Editing a minibinder against phytoene synthase

The starting design was a 74-residue, three-helix minibinder, modelled with its second and third helices lying along a largely hydrophobic, helical surface of phytoene synthase from Pelagibacter sp.

Target sequence: MAKILKVKEKYSLIGAINLGVAMQLTNIARDVIEDKKNKRFYINHDFNSIKKNIQMADKFYLYSLYSIRNIPIGFRFSILVARRIYRQIGYEILKEKNIHNYNKAGKIYVSKIKKCFQTFFSLIDFVQILCTKTKRQKNSNLYSIIKKKINLYERI

Starting binder: HIDIIKIILNSKNPQVNMFAKMLIRLIKLTDELEEIEESSKKGGKKKKKKKIKKKLRKLPFKFHYFVFYLLNNV

This is the structural model for those sequences.
Amino acid sequence: MAKILKVKEKYSLIGAINLGVAMQLTNIARDVIEDKKNKRFYINHDFNSIKKNIQMADKFYLYSLYSIRNIPIGFRFSILVARRIYRQIGYEILKEKNIHNYNKAGKIYVSKIKKCFQTFFSLIDFVQILCTKTKRQKNSNLYSIIKKKINLYERI
Amino acid sequence: HIDIIKIILNSKNPQVNMFAKMLIRLIKLTDELEEIEESSKKGGKKKKKKKIKKKLRKLPFKFHYFVFYLLNNV
């Protein structure tokens, strides 16, 4: 087990945790019915709770982008692709509009065509990160959440 | 509504969990290399730098695999 350095000293670690949290929040929003079958109750089975969970995930996806600049260039594209494909699941869920449609939809996936588009947009993100001025990620309201997230990933 | 701690404690997707761990590992190795390079104008830590770079060379395959996982499963 590796010890994790203090998050406020390494903005890159904050970004990595943000992305992991965002992806897990996306899974929770997508899998309410499956989780209920397996006696897992992360959020209420209503569309407002699902929507709030996706909106929270989007904040974590946004903050993760700033930290990718600090990652060696050879890794950036793969991480950006993963970020965009996973984020797209939340958008697909929001298209259901209500809990009735959500329940009837079955498991929500991202189509191959949309995966292609998101991969292309990840290339744009990649170039954009190369050209953009470095911005420091500020310590924010999410810092306490991120500290707890780091500890939990170490224990899993 | 569920606390963020509970979300993390009950990891839902082992592939996402593994990805997060790989990303943390990548960042720690990168930071260690950066620290060496910041002190490195005089040299003297070349062996330690080489060891870190060797560890970094193994990671790209793991990230590539995760992207293939997403393309086929998400």

The binder's Phe19, Leu23, Phe63 and Phe66 covered a patch formed by target Leu19, Met23, Phe75, Ile79 and Ala82, while its C-terminal Val74 formed a backbone hydrogen bond with target Val110. All structures and effects here came from computed predictions, not measurements. Each variant was built on, and compared with, the best design so far, called the incumbent.

Introduced into the starting design, His1→Tyr and Ile27→Phe produced a predicted loss in binding. Tyr1 found target Lys149, while Phe27 gave up target Leu13 and reached Ala16, Ser67 and Ile71. The ring may have suited this site less well than an aliphatic chain, though the edits were not separated.

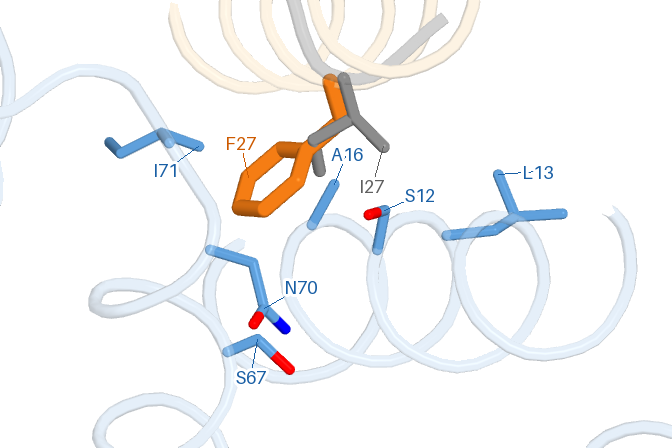
Ile27→Phe near target Ser12, Leu13, Ala16 and Ile71, with the old side chain gray, the new one orange and target residues blue. Dashes in these pictures mark polar contacts in a single prediction; the text counts only contacts that most of the models share.

With Thr30→Val and Val74→Leu, binding was predicted to weaken. Val30 touched target Pro72 as threonine had, and Leu74 added target Ile85 and Tyr86 while keeping its backbone bond. These contacts did not explain the decline.

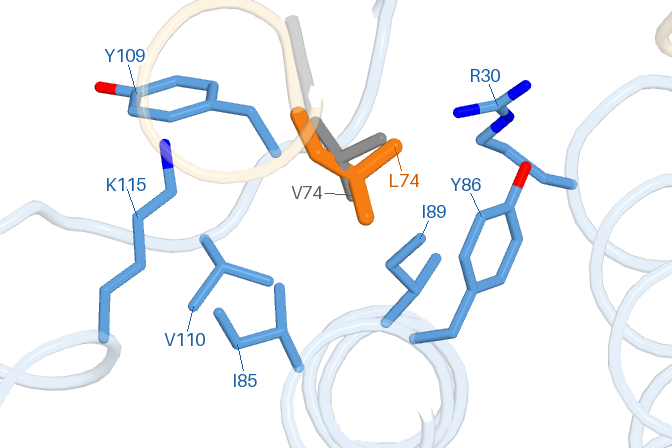
Val74→Leu beside target Ile85, Tyr86, Ile89 and Val110.

The computed verdict on His1→Ser was improved binding, making this variant the incumbent. Neither residue made a steady contact with the target. Elsewhere, binder His64 gained a hydrogen bond to target Ser78, so any benefit was probably indirect.

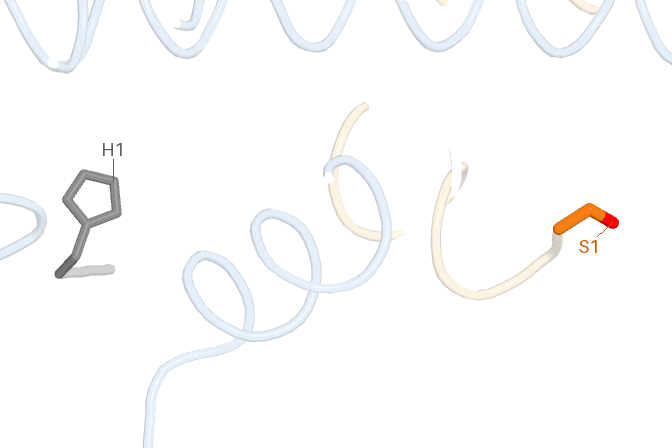
His1→Ser, with the old binder laid onto the new pose and no target residue close enough to draw.

The predicted outcome for Ile8→Ala and Pro60→Arg was a gain, and both were carried forward. Ile8 had only grazed target Ile17, whereas Ala8 settled against target Val21 and Leu25, and its helix 1 neighbours picked up contacts. Arg60 stayed on target Phe75. A smaller side chain may have let helix 1 reseat, while removing proline may have steadied helix 3.

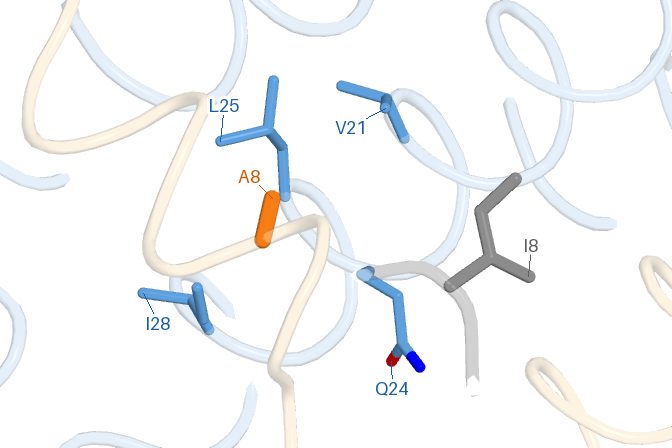
Ile8→Ala near target Val21 and Leu25, with the old binder laid onto the new pose.

Introducing Lys12→Pro and Lys21→Arg produced no net change in predicted binding, and the incumbent stayed. Proline removed a positive charge from beside target Arg40 but made little contact, and Arg21 loosened the lysine's packing against target Tyr153. Small effects may have cancelled.

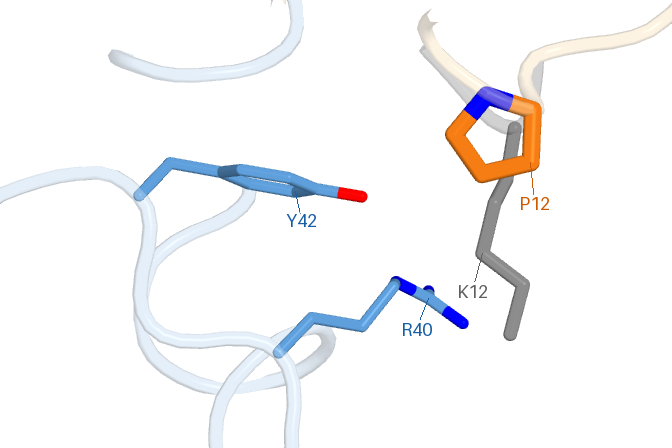
Lys12→Pro beside target Arg40 and Tyr42.

When Ala8→Ser and Phe19→His were introduced, modelled binding weakened, and both were dropped. Ser8 kept the alanine's contacts. Phe19 had lain against target Leu19, Met23 and Ala82, but His19 only brushed the first two. Both edits put polar groups against hydrophobic surface, where shedding water probably cost more than it returned.

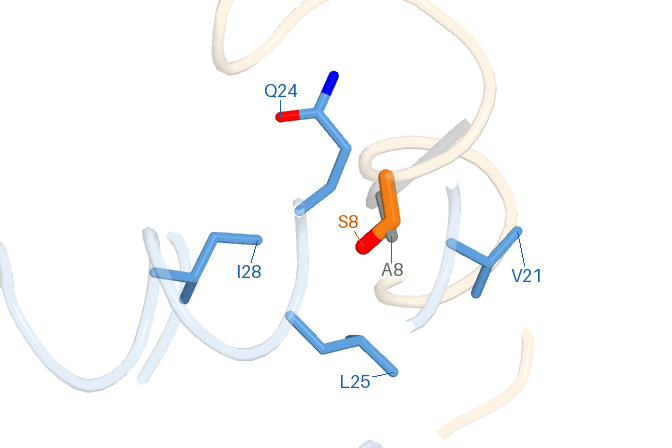
Ala8→Ser near target Val21 and Leu25.

The verdict on Asp31→Thr and Leu70→Val was improved predicted binding, and both joined the incumbent. Asp31 had sat near target Glu9, like charge against like, whereas neutral Thr31 hydrogen-bonded to it. Val70 kept target Tyr86 and added Ile85. Relieved repulsion was a plausible cause, although better packing on helix 3 could have contributed.

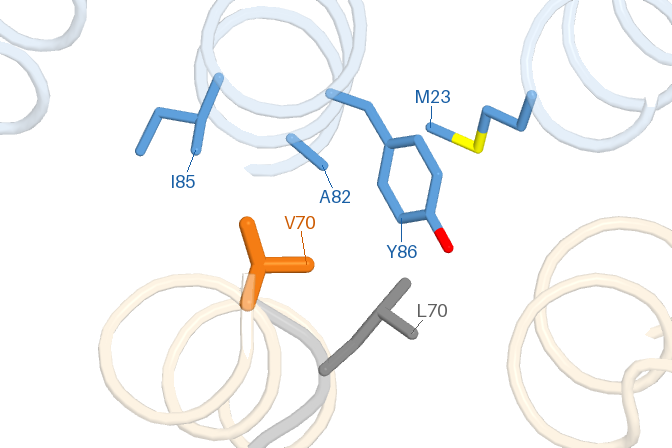
Leu70→Val among target Met23, Ala82, Ile85 and Tyr86.

For Ser11→Gly, Leu71→Met and Val74→Ala, the computed outcome was a gain, and all three were kept. Gly11 surrendered a hydrogen bond to target Gln24. Met71 added packing on target Ile85 while retaining its backbone bond to Lys115. Ala74 left target Ile85 and Tyr86, held Ile89 and Val110, and gained a backbone bond to Arg30, perhaps because a smaller terminus fitted more closely. Helix 1 also shifted, bringing binder Ile5 onto target Ile17 and binder Ile7 onto target Val21 and Gln24.

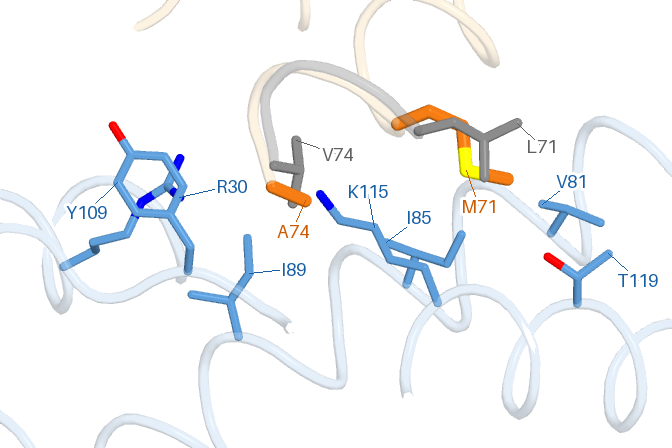
Val74→Ala and Leu71→Met near target Arg30, Ile85, Ile89 and Lys115.

Introduced into the incumbent, Ile5→Val and Phe19→Met produced no net change in modelled binding and were not adopted. Val5 still touched target Ile17. Met19 lost target Ile79 but held Leu19 and Met23, suggesting that a long, flexible hydrophobic chain could stand in for the ring.

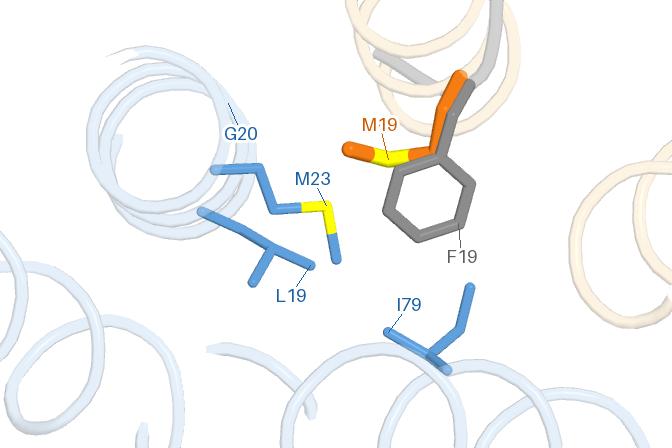
Phe19→Met near target Leu19, Met23 and Ile79.

With Asn13→His and Tyr69→Met, binding was expected to weaken, so the incumbent stood. His13 preserved the asparagine's contacts with target Gln24 and Asn27, and Met69 lost only a glancing touch on target Tyr86. These local changes explained little, but helix 1 moved, losing the contacts that binder Ile5 and Ile7 had recently gained.

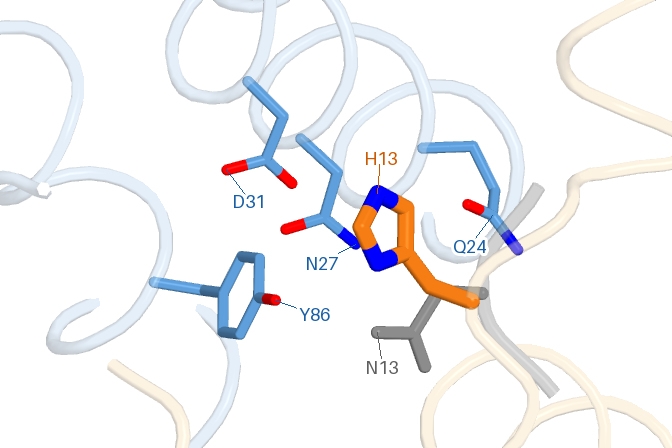
Asn13→His near target Gln24 and Asn27.

The computed verdict on Ile4→Met and Tyr69→Trp was unchanged binding, and neither was kept. Met4 stayed on target Val21 and traded Ile146 for Phe60, while the larger Trp69 rested more fully on target Tyr86. Binder Ala74 lost its bond to target Arg30, possibly offsetting the added packing.

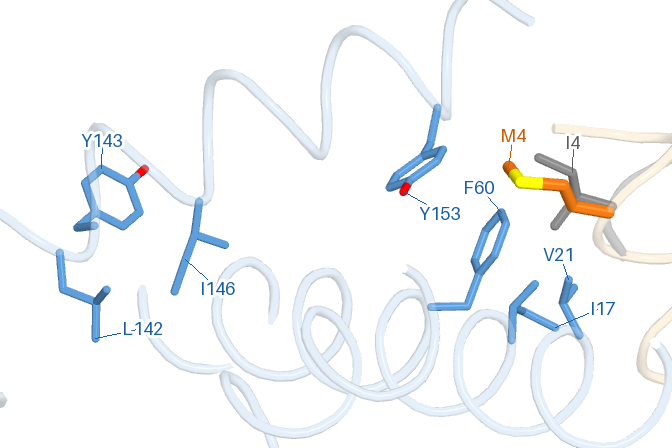
Ile4→Met among target Val21, Phe60 and Ile146.

The predicted outcome for Ile4→Lys and Glu35→Leu was a wash, leaving the incumbent in place. Lys4 lay against target Val21 and Phe60 and hydrogen-bonded to the Tyr153 backbone, illustrating how lysine's carbon chain can serve as a hydrophobic surface. Leu35 exchanged a salt bridge with target Lys6 for packing on Ala2 and Leu5.

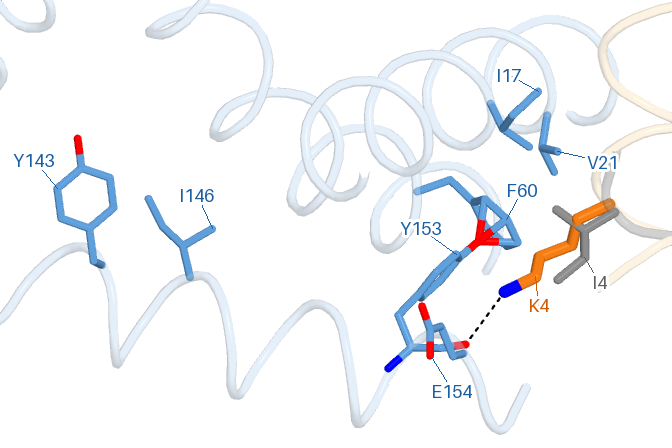
Ile4→Lys near target Val21, Phe60 and Tyr153.

Introducing Phe63→Thr and Ala74→Phe produced a loss in predicted binding, and both were discarded. Phe63 had covered target Phe75 and Ile79, which the short threonine hardly reached. Phe74 packed against target Arg30 and Tyr86 but lacked alanine's backbone bond to Arg30. Either change could have hurt, and helix 1 shifted again.

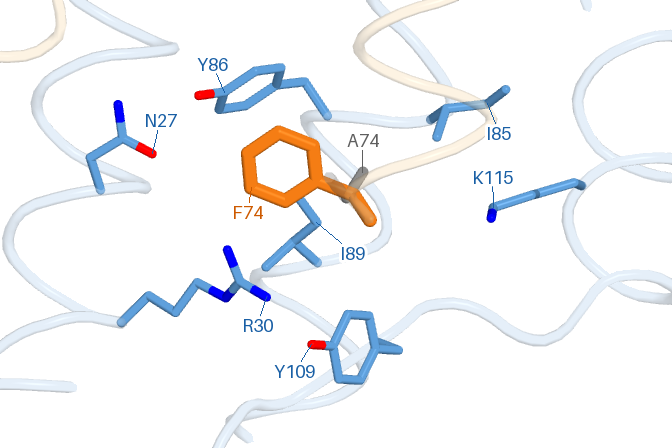
Ala74→Phe near target Arg30, Tyr86 and Ile89.

When Phe19→Ile and Glu34→Val were introduced, modelled binding weakened sharply, and the variant was set aside. Ile19 lost target Leu19 and only skimmed Met23 and Ile79, so the branched chain apparently lacked the reach of phenylalanine or methionine. Val34 kept target Leu5 but forfeited a salt bridge to Lys8. The same helix 1 contacts also disappeared.

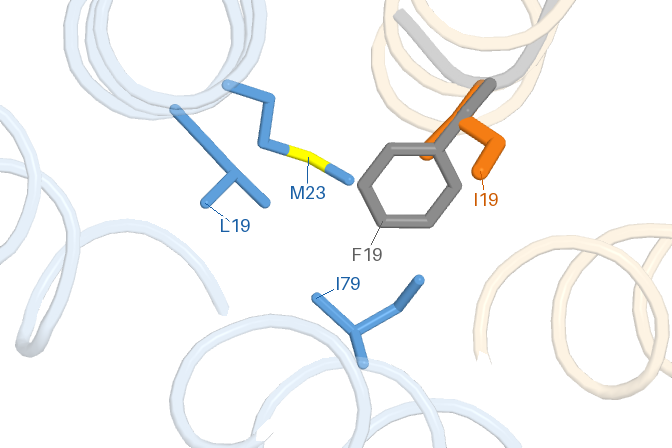
Phe19→Ile near target Leu19, Met23 and Ile79.

The verdict on Ile27→Val was unchanged predicted binding, and isoleucine was retained. Valine touched the same target residues, Glu9, Ser12 and Leu13, so the extra carbon seemed dispensable.

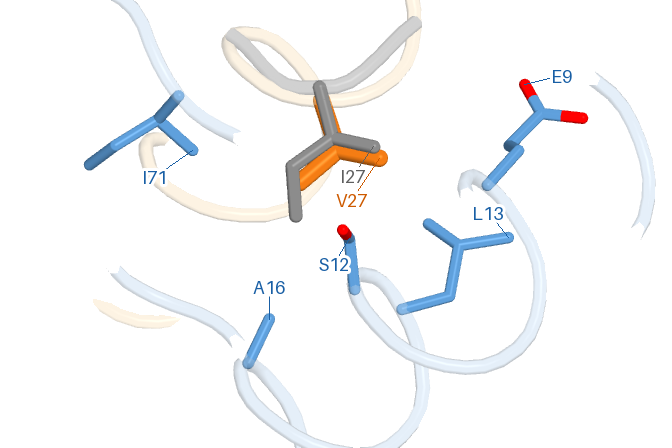
Ile27→Val beside target Glu9, Ser12 and Leu13.

For Leu26→Met and Thr31→Asn, the computed outcome was a large loss, and neither was kept. Leu26 had spanned target Ile71, Pro72 and Phe75, but Met26 reached only Phe75. Asn31 hydrogen-bonded to target Glu9, which threonine had only packed against in this incumbent. Losing leucine's fit seemed the likelier cause, though helix 1 also moved.

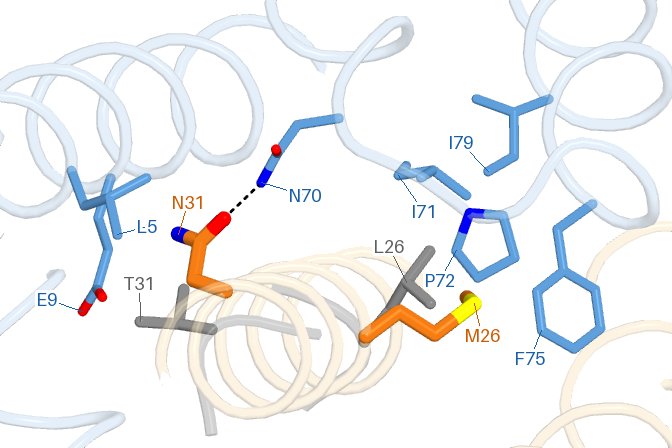
Leu26→Met and Thr31→Asn near target Glu9, Ile71, Pro72 and Phe75.

Introduced into the incumbent, Lys28→Tyr, Phe63→Tyr and Phe66→Ile produced a predicted loss in binding. Tyr28 gained packing on target Glu9 and Leu13, but Tyr63 lost target Ile79, and Ile66 left target Met23 and Ala82 altogether. Thinner coverage of the hydrophobic patch probably outweighed the gain. The helix 1 shift recurred too, and its appearance with such unrelated edits made it hard to blame on any one.

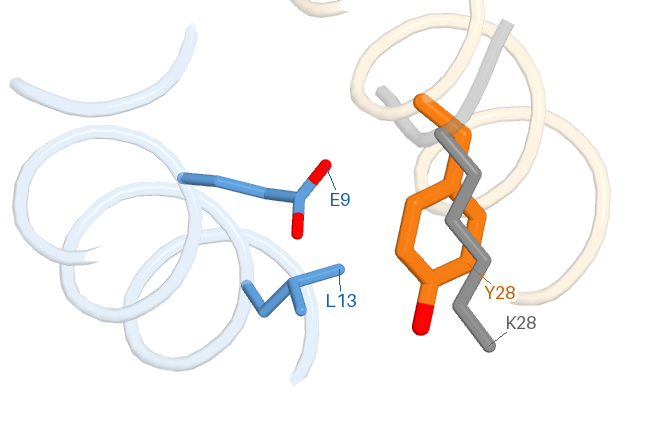
Lys28→Tyr beside target Glu9 and Leu13.

The best design overall therefore carried His1→Ser, Ile8→Ala, Ser11→Gly, Asp31→Thr, Pro60→Arg, Leu70→Val, Leu71→Met and Val74→Ala. It was predicted to bind far better than the start, with a confidently modelled interface.

Final binder: SIDIIKIALNGKNPQVNMFAKMLIRLIKLTTELEEIEESSKKGGKKKKKKKIKKKLRKLRFKFHYFVFYVMNNA

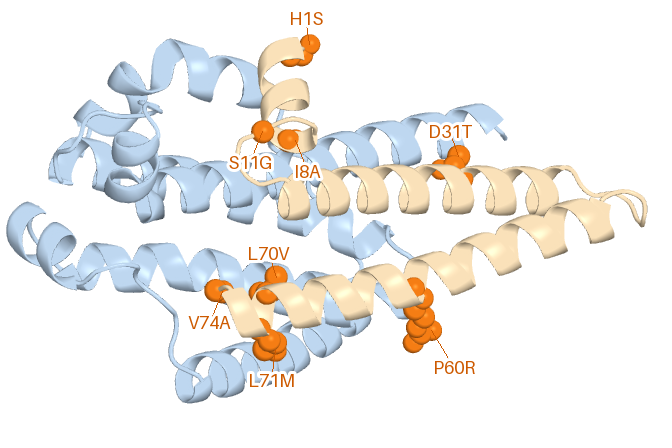
The whole final complex, with the target pale blue, the binder pale orange and side chains that differ from the start as orange spheres.

Against this target, the predictions favored full hydrophobic coverage of target Leu19, Met23, Phe75, Ile79 and Ala82. That meant phenylalanine at binder positions 63 and 66, phenylalanine or methionine at 19, and leucine at 26, with Leu23 in place throughout. Isoleucine or valine served at 27, while position 4 tolerated methionine or lysine. Around this core, the favored designs had small residues at 8 and 74, valine and methionine at 70 and 71 beside target Ile85, and neutral threonine facing target Glu9. They retained backbone bonds to target Val110 and Lys115, and salt bridges from binder Lys12 to target Asp31 and Asp35 and from binder Glu34 to target Lys8.

The predictions argued against shorter or more polar replacements for the core phenylalanines, bulk at 27 or 74, and an acid beside target Glu9. Most of these preferences were inferred from edits made together, so they are firmer as a pattern than at any single position.